Reshaping a minibinder against a RelE/ParE family toxin

A tryptophan on a helix was the most distinctive residue of the binding site on this target, a type II toxin-antitoxin system RelE/ParE family toxin from Hymenobacter. Arginines and leucines lay near it, and the loop that followed offered a run of nonpolar side chains.

Target sequence: MSDSNGQIRSLKIYGDEFWTFYNKQNQKIQDRILWTFRLIREIPVVPEKYLKHLTGTVGLYEIRISAGSDIFRIFCFFDEGRLVIVLNGFQKKTQKTPPNEIERAERLRKQYYEDKAK

Starting minibinder, 64 residues: QSLEDMDEDPETMADFMRAWLEEFGGKNPRAEEILKEFEEAVENGASREEIERIFEKFIKIIAQ

All structures and effects on binding described here were computed, and none was measured.

In the starting model, the binder's opening loop and the beginning of helix 1 gathered around target R32, L34 and the tryptophan, W35. Helix 1 continued along the target loop from V45 to Y50, while helix 3 met target W35, R38 and I43. Each step applied a set of mutations to the template, meaning the best design so far. Mutated residues always belong to the binder, and their contact partners to the target.

Step 1 was E8W/I62Y. E8, in the opening loop, formed a salt bridge with target R32 and lay against W35, while I62 in helix 3 rested on I43. The predicted result was a large setback. The variant could not be placed reliably on the target. Either aromatic ring may have been too bulky for its position.

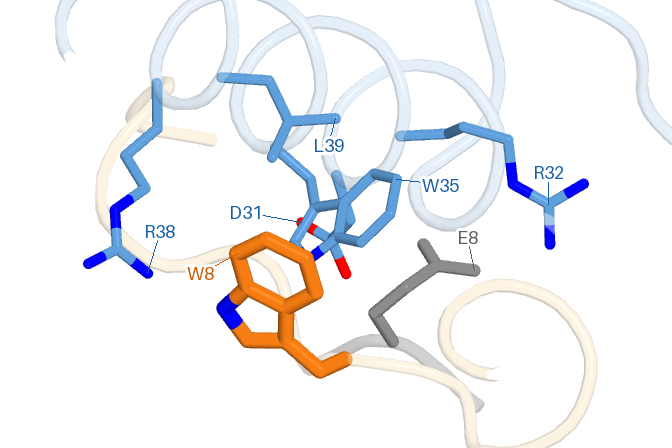
E8W overlaid on the template's pose, with the old side chain gray, the new one orange and target D31, R32, W35, R38 and L39 blue. The close-ups each come from a single predicted structure, whose polar contacts are dashed; the discussion ignores those that don't recur across predictions.

Step 2 was D7R/E23Y/A63Y. Loop residue D7 grazed target D31, and A63 in helix 3 grazed E42 and P44. E23 in helix 1 lay against P47 and E48 and hydrogen-bonded to the E48 backbone. This binder was predicted to fall far short of the template. No dependable binding pose emerged. Losing the backbone bond may have outweighed any relief of repulsion between the two glutamates, though E23Y was not isolated.

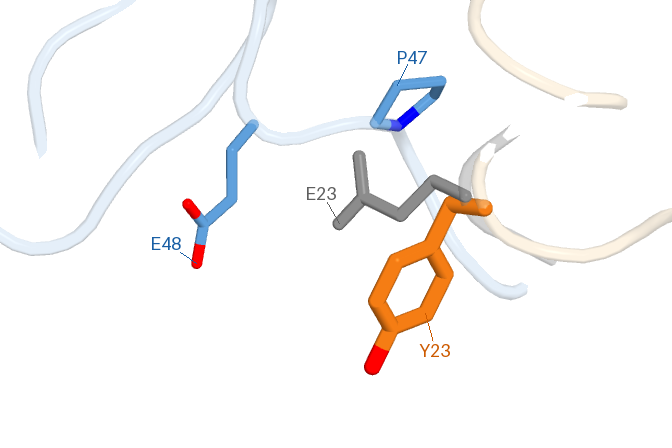
E23Y overlaid on the template's pose, beside target P47 and E48.

Step 3, D7N/F16W, changed D7 again along with F16 in helix 1. F16 nestled among target W35, L39, I43, P47 and Y50, and its backbone hydrogen-bonded to Y50. Predicted binding was diminished. W16 kept those neighbours but lost the hydrogen bond, and N7 made no lasting contact. Some packing appeared elsewhere, while binder M6 left target L34. The larger ring probably nudged the binder out of a close fit.

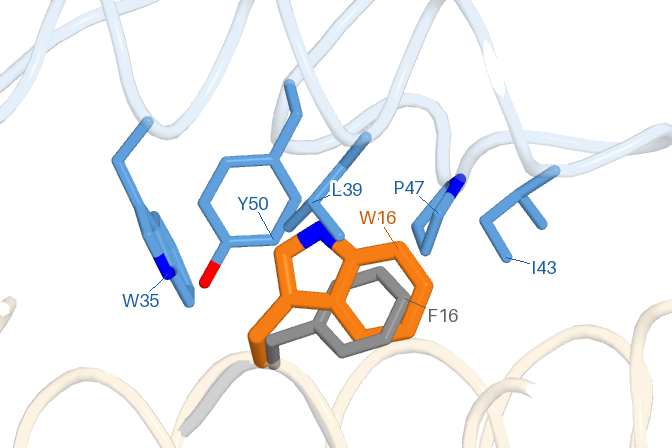
F16W among target W35, L39, I43, P47 and Y50.

Step 4, D7S/E56L, replaced the aspartate near target D31 and the helix 3 glutamate that formed a salt bridge with R38. The prediction amounted to a neutral change, and the template was kept. Neither new side chain engaged the target steadily. The salt bridge seemed dispensable, as ion pairs exposed to water often are.

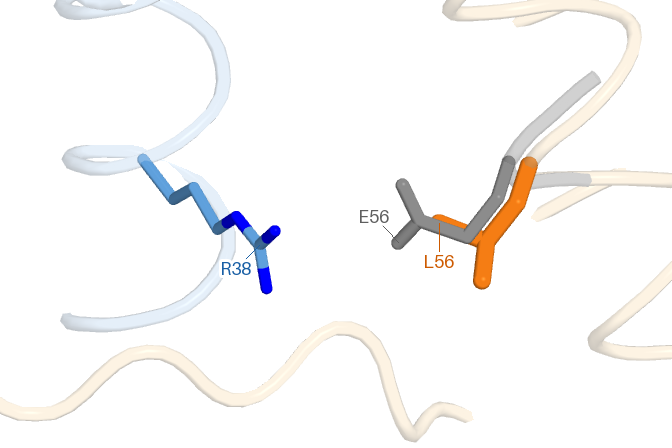
E56L beside target R38.

Step 5 was E8V/D15I/A19W. E8 met target R32 and W35. In helix 1, D15 brushed K49 and Y50, and A19 sat against P47. The binder carrying these mutations greatly underperformed the template in the prediction. Its position on the target was uncertain. A tryptophan in the space of an alanine could have held the helix away from the proline, although the other mutations may have contributed.

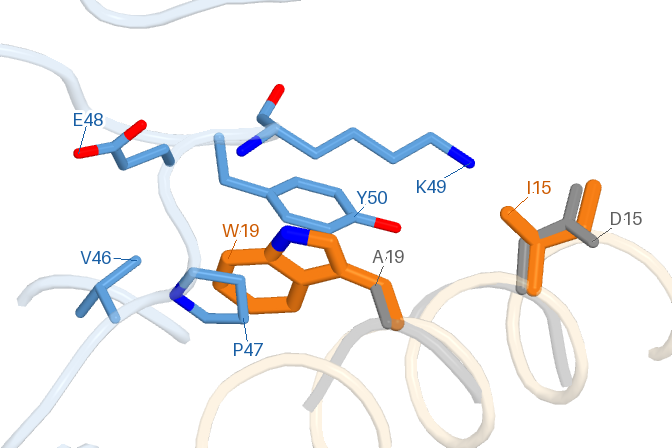
A19W and D15I overlaid on the template's pose, with target V46, P47, E48, K49 and Y50.

Step 6 was L3A/E23L/F24R. Loop residue L3 had no regular partner, E23 held the backbone of target E48, and F24 in helix 1 covered V45, V46 and P47. Modelled binding was sharply diminished. No trustworthy arrangement of the complex was found. Leucine cannot form a side-chain hydrogen bond, and arginine brings charge to a nonpolar patch, so either could have been costly.

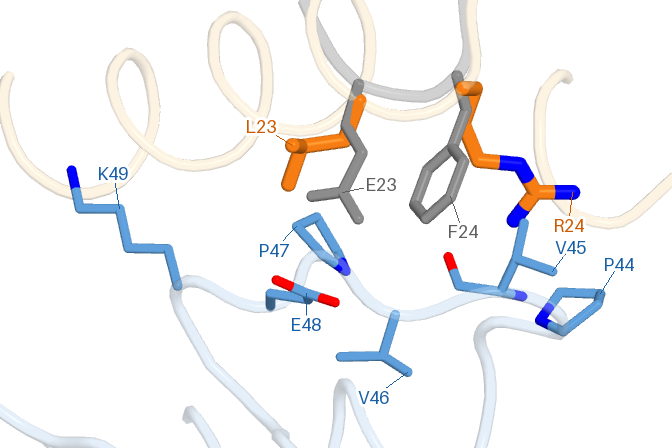
E23L and F24R overlaid on the template's pose, along target P44 through K49.

Step 7, L3E/A19L, changed the unengaged L3 and the alanine facing target P47. The computed outcome was a large setback. E3 stayed clear of the target, while L19 reached both P47 and K49. Binder E8 gained a hydrogen bond to the R32 backbone, but E23 lost its bond to E48 and M6 lost L34. As with tryptophan, extra bulk at position 19 probably disturbed the seating of the helix.

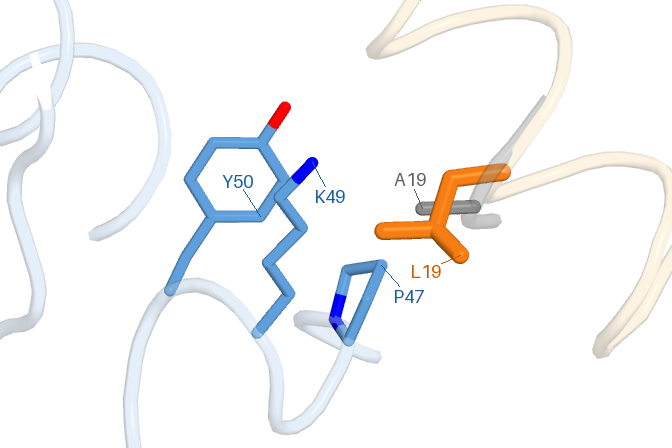
A19L with target P47, K49 and Y50.

Step 8 was L3V/E23L/F55W. L3 lacked a steady contact, E23 lay along target P47 and E48, and F55 in helix 3 leaned on W35. This variant was expected to bind far less well than the template. It had no reliable placement. Every set that removed E23 had ended this way, suggesting that its backbone bond mattered, though crowding by W55 was also possible.

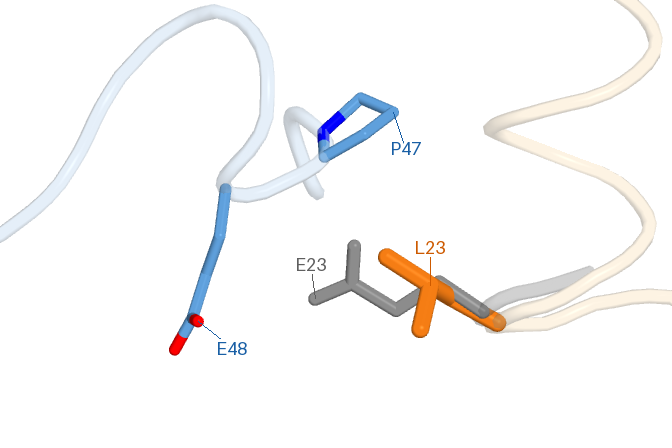
E23L overlaid on the template's pose, beside target P47 and E48.

Step 9 was E8F/W20D/A63Y. E8 paired with target R32, and A63 lay at the edge of E42 and P44. W20 in helix 1 rested on P47 and hydrogen-bonded to the V45 backbone. The mutant's predicted binding was reduced. It adopted a different pose, with F8 against L34 and W35, and Y63 against L39, I43 and P47. D20 formed a salt bridge with K49 and a hydrogen bond with Y50. These new contacts apparently did not repay the loss of the original fit.

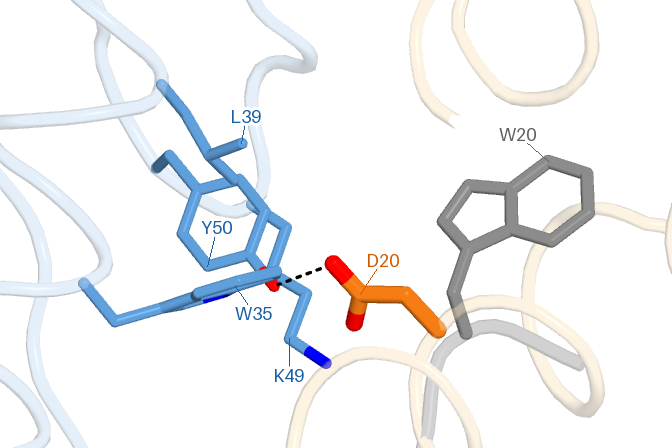
W20D with target W35, L39, K49 and Y50, the old binder overlaid on the new pose.

Step 10 was M6Y/F24V. Loop residue M6 touched target L34 and W35, and F24 spanned V45, V46 and P47. The predicted result was an improvement, and this design became the template. Y6 kept the methionine's partners, and V24 still met V45 and P47. Binder W20 lost its hydrogen bond to V45, while E23 no longer sat close to the like charge of E48. An aromatic ring beside W35 or an easier fit along the target loop could explain the gain, but the two mutations were not separated.

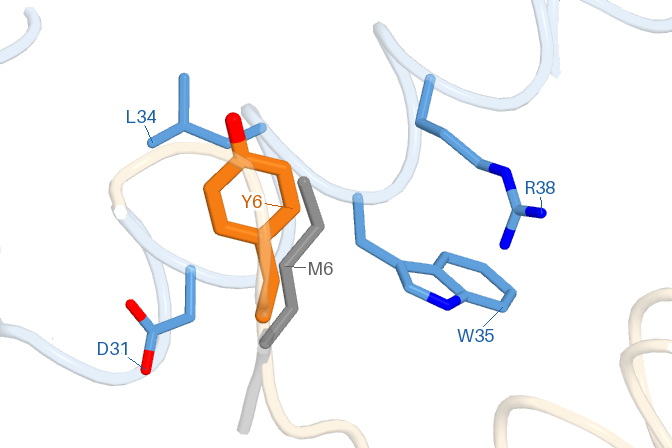
M6Y with target D31, L34, W35 and R38.

Step 11 added E56I/A63V to the new template. In helix 3, E56 paired with target R38, and A63 skimmed E42, I43 and P44. The resulting binder fell far behind the template in predicted binding. Its pose could not be established. Since leucine had been tolerated at position 56, the lost salt bridge seemed an insufficient explanation. Two beta-branched residues may have strained the helix, or valine may have crowded the target.

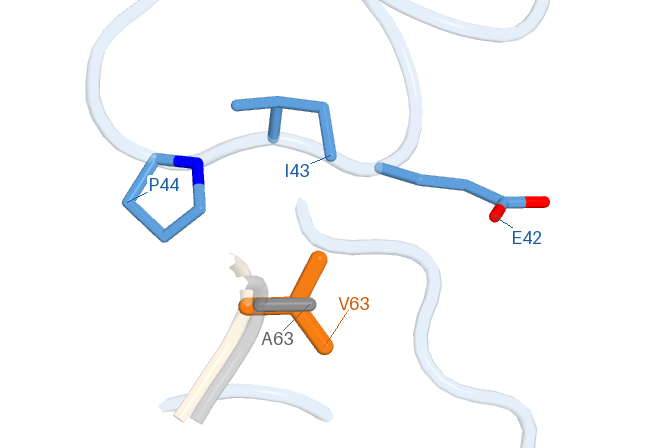
A63V overlaid on the template's pose, near target E42, I43 and P44.

Step 12 was E8I/M13H/A63S. E8 still touched target R32 and W35, with a salt bridge to the arginine. M13 in helix 1 only grazed W35, as A63 did E42, I43 and P44. Predicted binding was enhanced, and all three mutations joined the template. I8 lay against D31, R32 and W35, H13 touched and hydrogen-bonded to W35, and S63 bonded to the E42 backbone. The backbone of binder D7 also gained a hydrogen bond to D31, and I59 reached R38. Turning marginal contacts into specific ones probably helped, while binder D9 still supplied a salt bridge to R32. No single mutation could be credited.

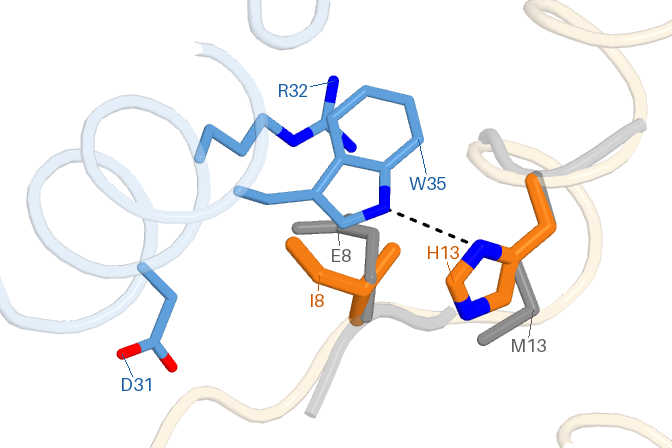
E8I and M13H with target D31, R32 and W35.

Step 13 was Y6E/W20I. Y6 now covered target D31, L34 and W35, and W20 lay on P47. The prediction was a large setback. The model offered no convincing placement. Removing both rings probably sacrificed nonpolar contact, and the new glutamate may also have been repelled by D31.

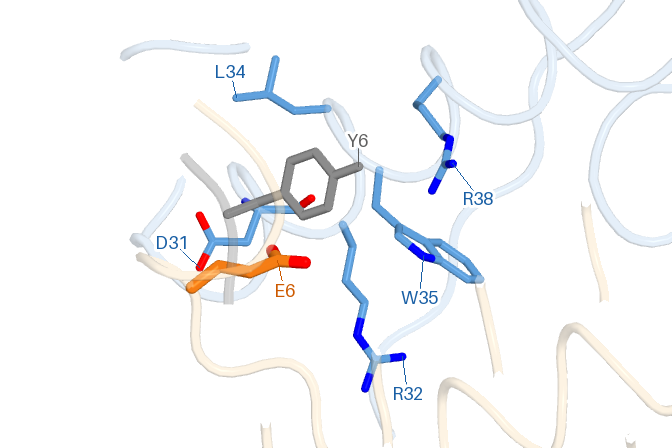
Y6E overlaid on the template's pose, with target D31, R32, L34, W35 and R38.

Step 14, Y6F/D7A, changed that same tyrosine and its neighbour, whose backbone bonded to target D31. This binder roughly matched the template in predicted binding and was not carried forward. F6 had no persistent contact, and A7 only brushed D31. The contacts did not explain why these losses cost so little.

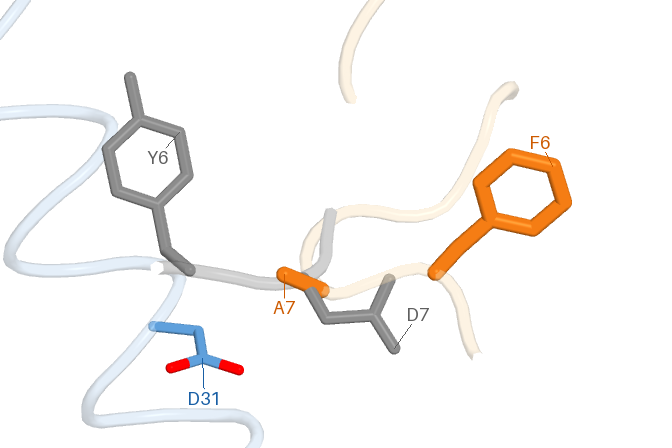
Y6F and D7A near target D31, the old binder overlaid on the new pose.

Step 15 was S2V/F16E/S63D. Loop residue S2 lightly touched target L34, F16 sat among W35, L39, P47 and Y50, and S63 bonded to the E42 backbone. Computed binding was greatly diminished. No pose could be assigned with confidence. Burying a charge in the phenylalanine's nonpolar pocket was a likely penalty, and an aspartate near E42 may have added repulsion.

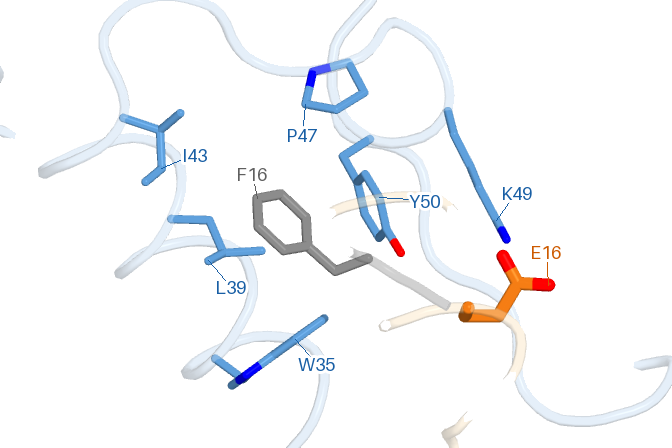
F16E overlaid on the template's pose, among target W35, L39, I43, P47, K49 and Y50.

Step 16 was D7T/W20V. D7 held target D31 through its backbone, and W20 covered P47. The predicted outcome was a setback. T7 kept the backbone bond, V20 still touched P47, and binder F16 gained I43. However, binder A19 lost K49 and V24 lost P47. Proline stacks well against aromatic rings, and valine was probably too small to support the same fit along this loop.

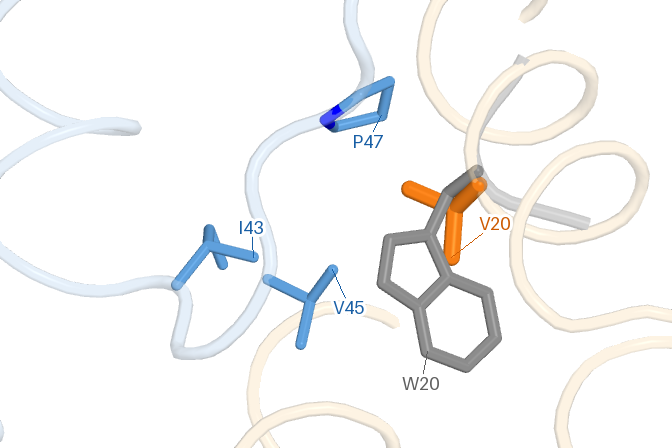
W20V with target I43, V45 and P47.

Step 17 was Y6F/I61H. Y6 lay across target D31, L34 and W35, whereas I61 in helix 3 had no steady partner. The variant was predicted to bind about as well as the template, which stayed in place. This time F6 kept the tyrosine's contacts. H61 remained unengaged, and binder I59 lost R38. Together with step 14, this suggested that the tyrosine hydroxyl contributed little.

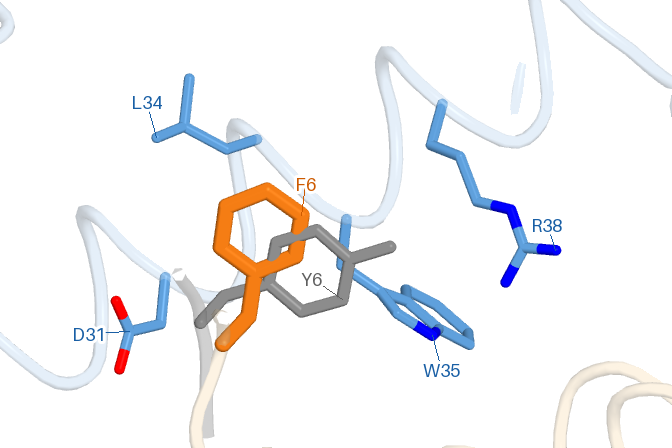
Y6F with target D31, L34, W35 and R38.

Step 18 was D7L/V24S/E56Y. D7 bonded to target D31, V24 touched V45 and P47, and E56 paired with R38. The mutant's modelled binding dropped steeply. None of the new residues held a lasting contact, and the pose shifted, taking binder Y6 off D31 and W35 and I8 off R32. Positions 7 and 56 had tolerated some substitutions, so a polar serine facing the nonpolar loop was a plausible, though unproven, cause.

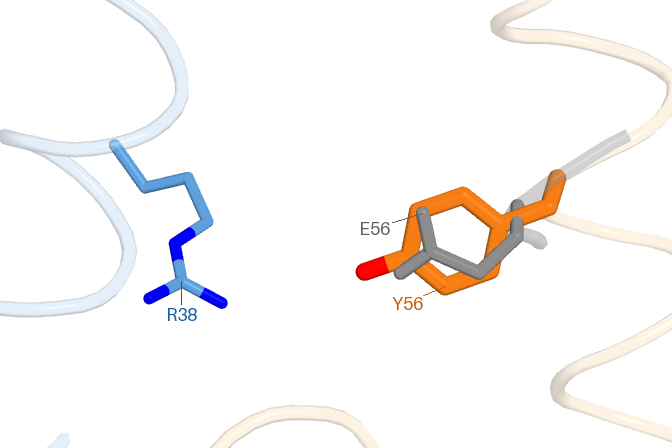
E56Y beside target R38.

Step 19 was Q1R/F16E. Q1, at the tip of the opening loop, had no stable contact, while F16 occupied the pocket between target W35, L39, P47 and Y50. The predicted result was a large setback. E16 lay instead against R32 and W35, forming a salt bridge with the arginine, and R1 grazed target W19 and N23. The opening loop rearranged, with binder L3 reaching target I13 and F37 as Y6 and D7 let go of D31. The glutamate seemingly found a charged partner at the price of leaving the pocket.

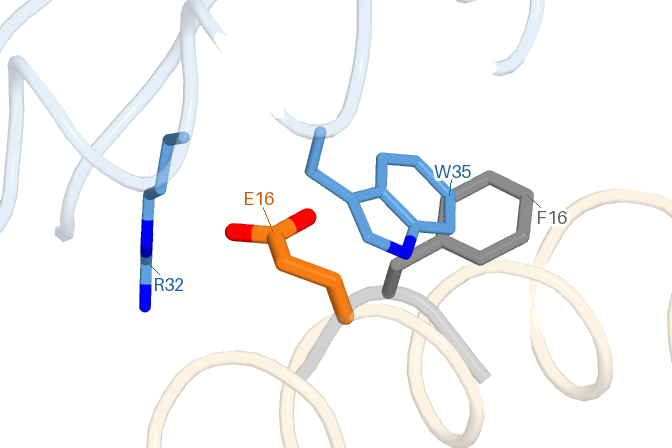
F16E with target R32 and W35, the old binder overlaid on the new pose.

The best design overall was the template from step 12, carrying M6Y/E8I/M13H/F24V/A63S. It was predicted to bind better than the starting design, and its interface was modelled with confidence.

Final sequence: QSLEDYDIDPETHADFMRAWLEEVGGKNPRAEEILKEFEEAVENGASREEIERIFEKFIKIISQ

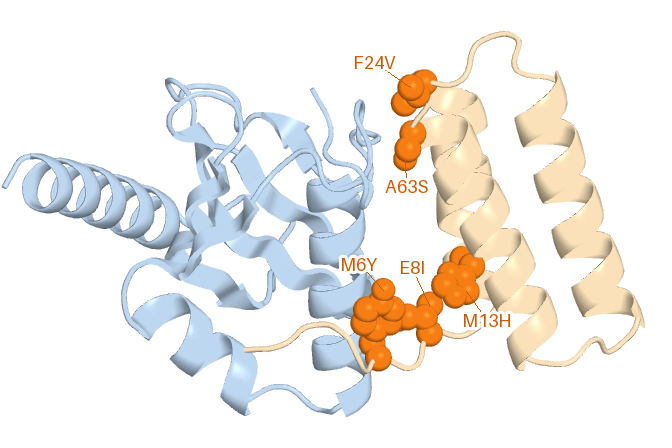
The whole final complex, with the target pale blue, the binder pale orange and the side chains that differ from the start as orange spheres.

The predictions favored a binder that surrounded target W35 and lay closely along the loop around P47. Binder F16 linked these regions, and phenylalanine fared better there than tryptophan or glutamate. Around W35, the favored combination was tyrosine or phenylalanine at binder position 6, isoleucine at 8 and a hydrogen-bonding histidine at 13, supported by T12 and F55, with D9 pairing with target R32. Along the target loop, it was a small alanine at 19, a broad tryptophan at 20, a glutamate at 23 reaching the E48 backbone, and a nonpolar residue such as valine at 24. In helix 3, I59 and I62 covered target I43, and a small serine at 63 reached the E42 backbone.

Because mutations always came in groups, these preferences remained inferences. The salt bridges from binder positions 8 and 56 appeared replaceable in some combinations. The predictions disfavored sets that put negative charge at 6 or 16, added bulk at 19 or anything larger than serine at 63, shrank W20, removed E23, or placed a polar or charged side chain at 24.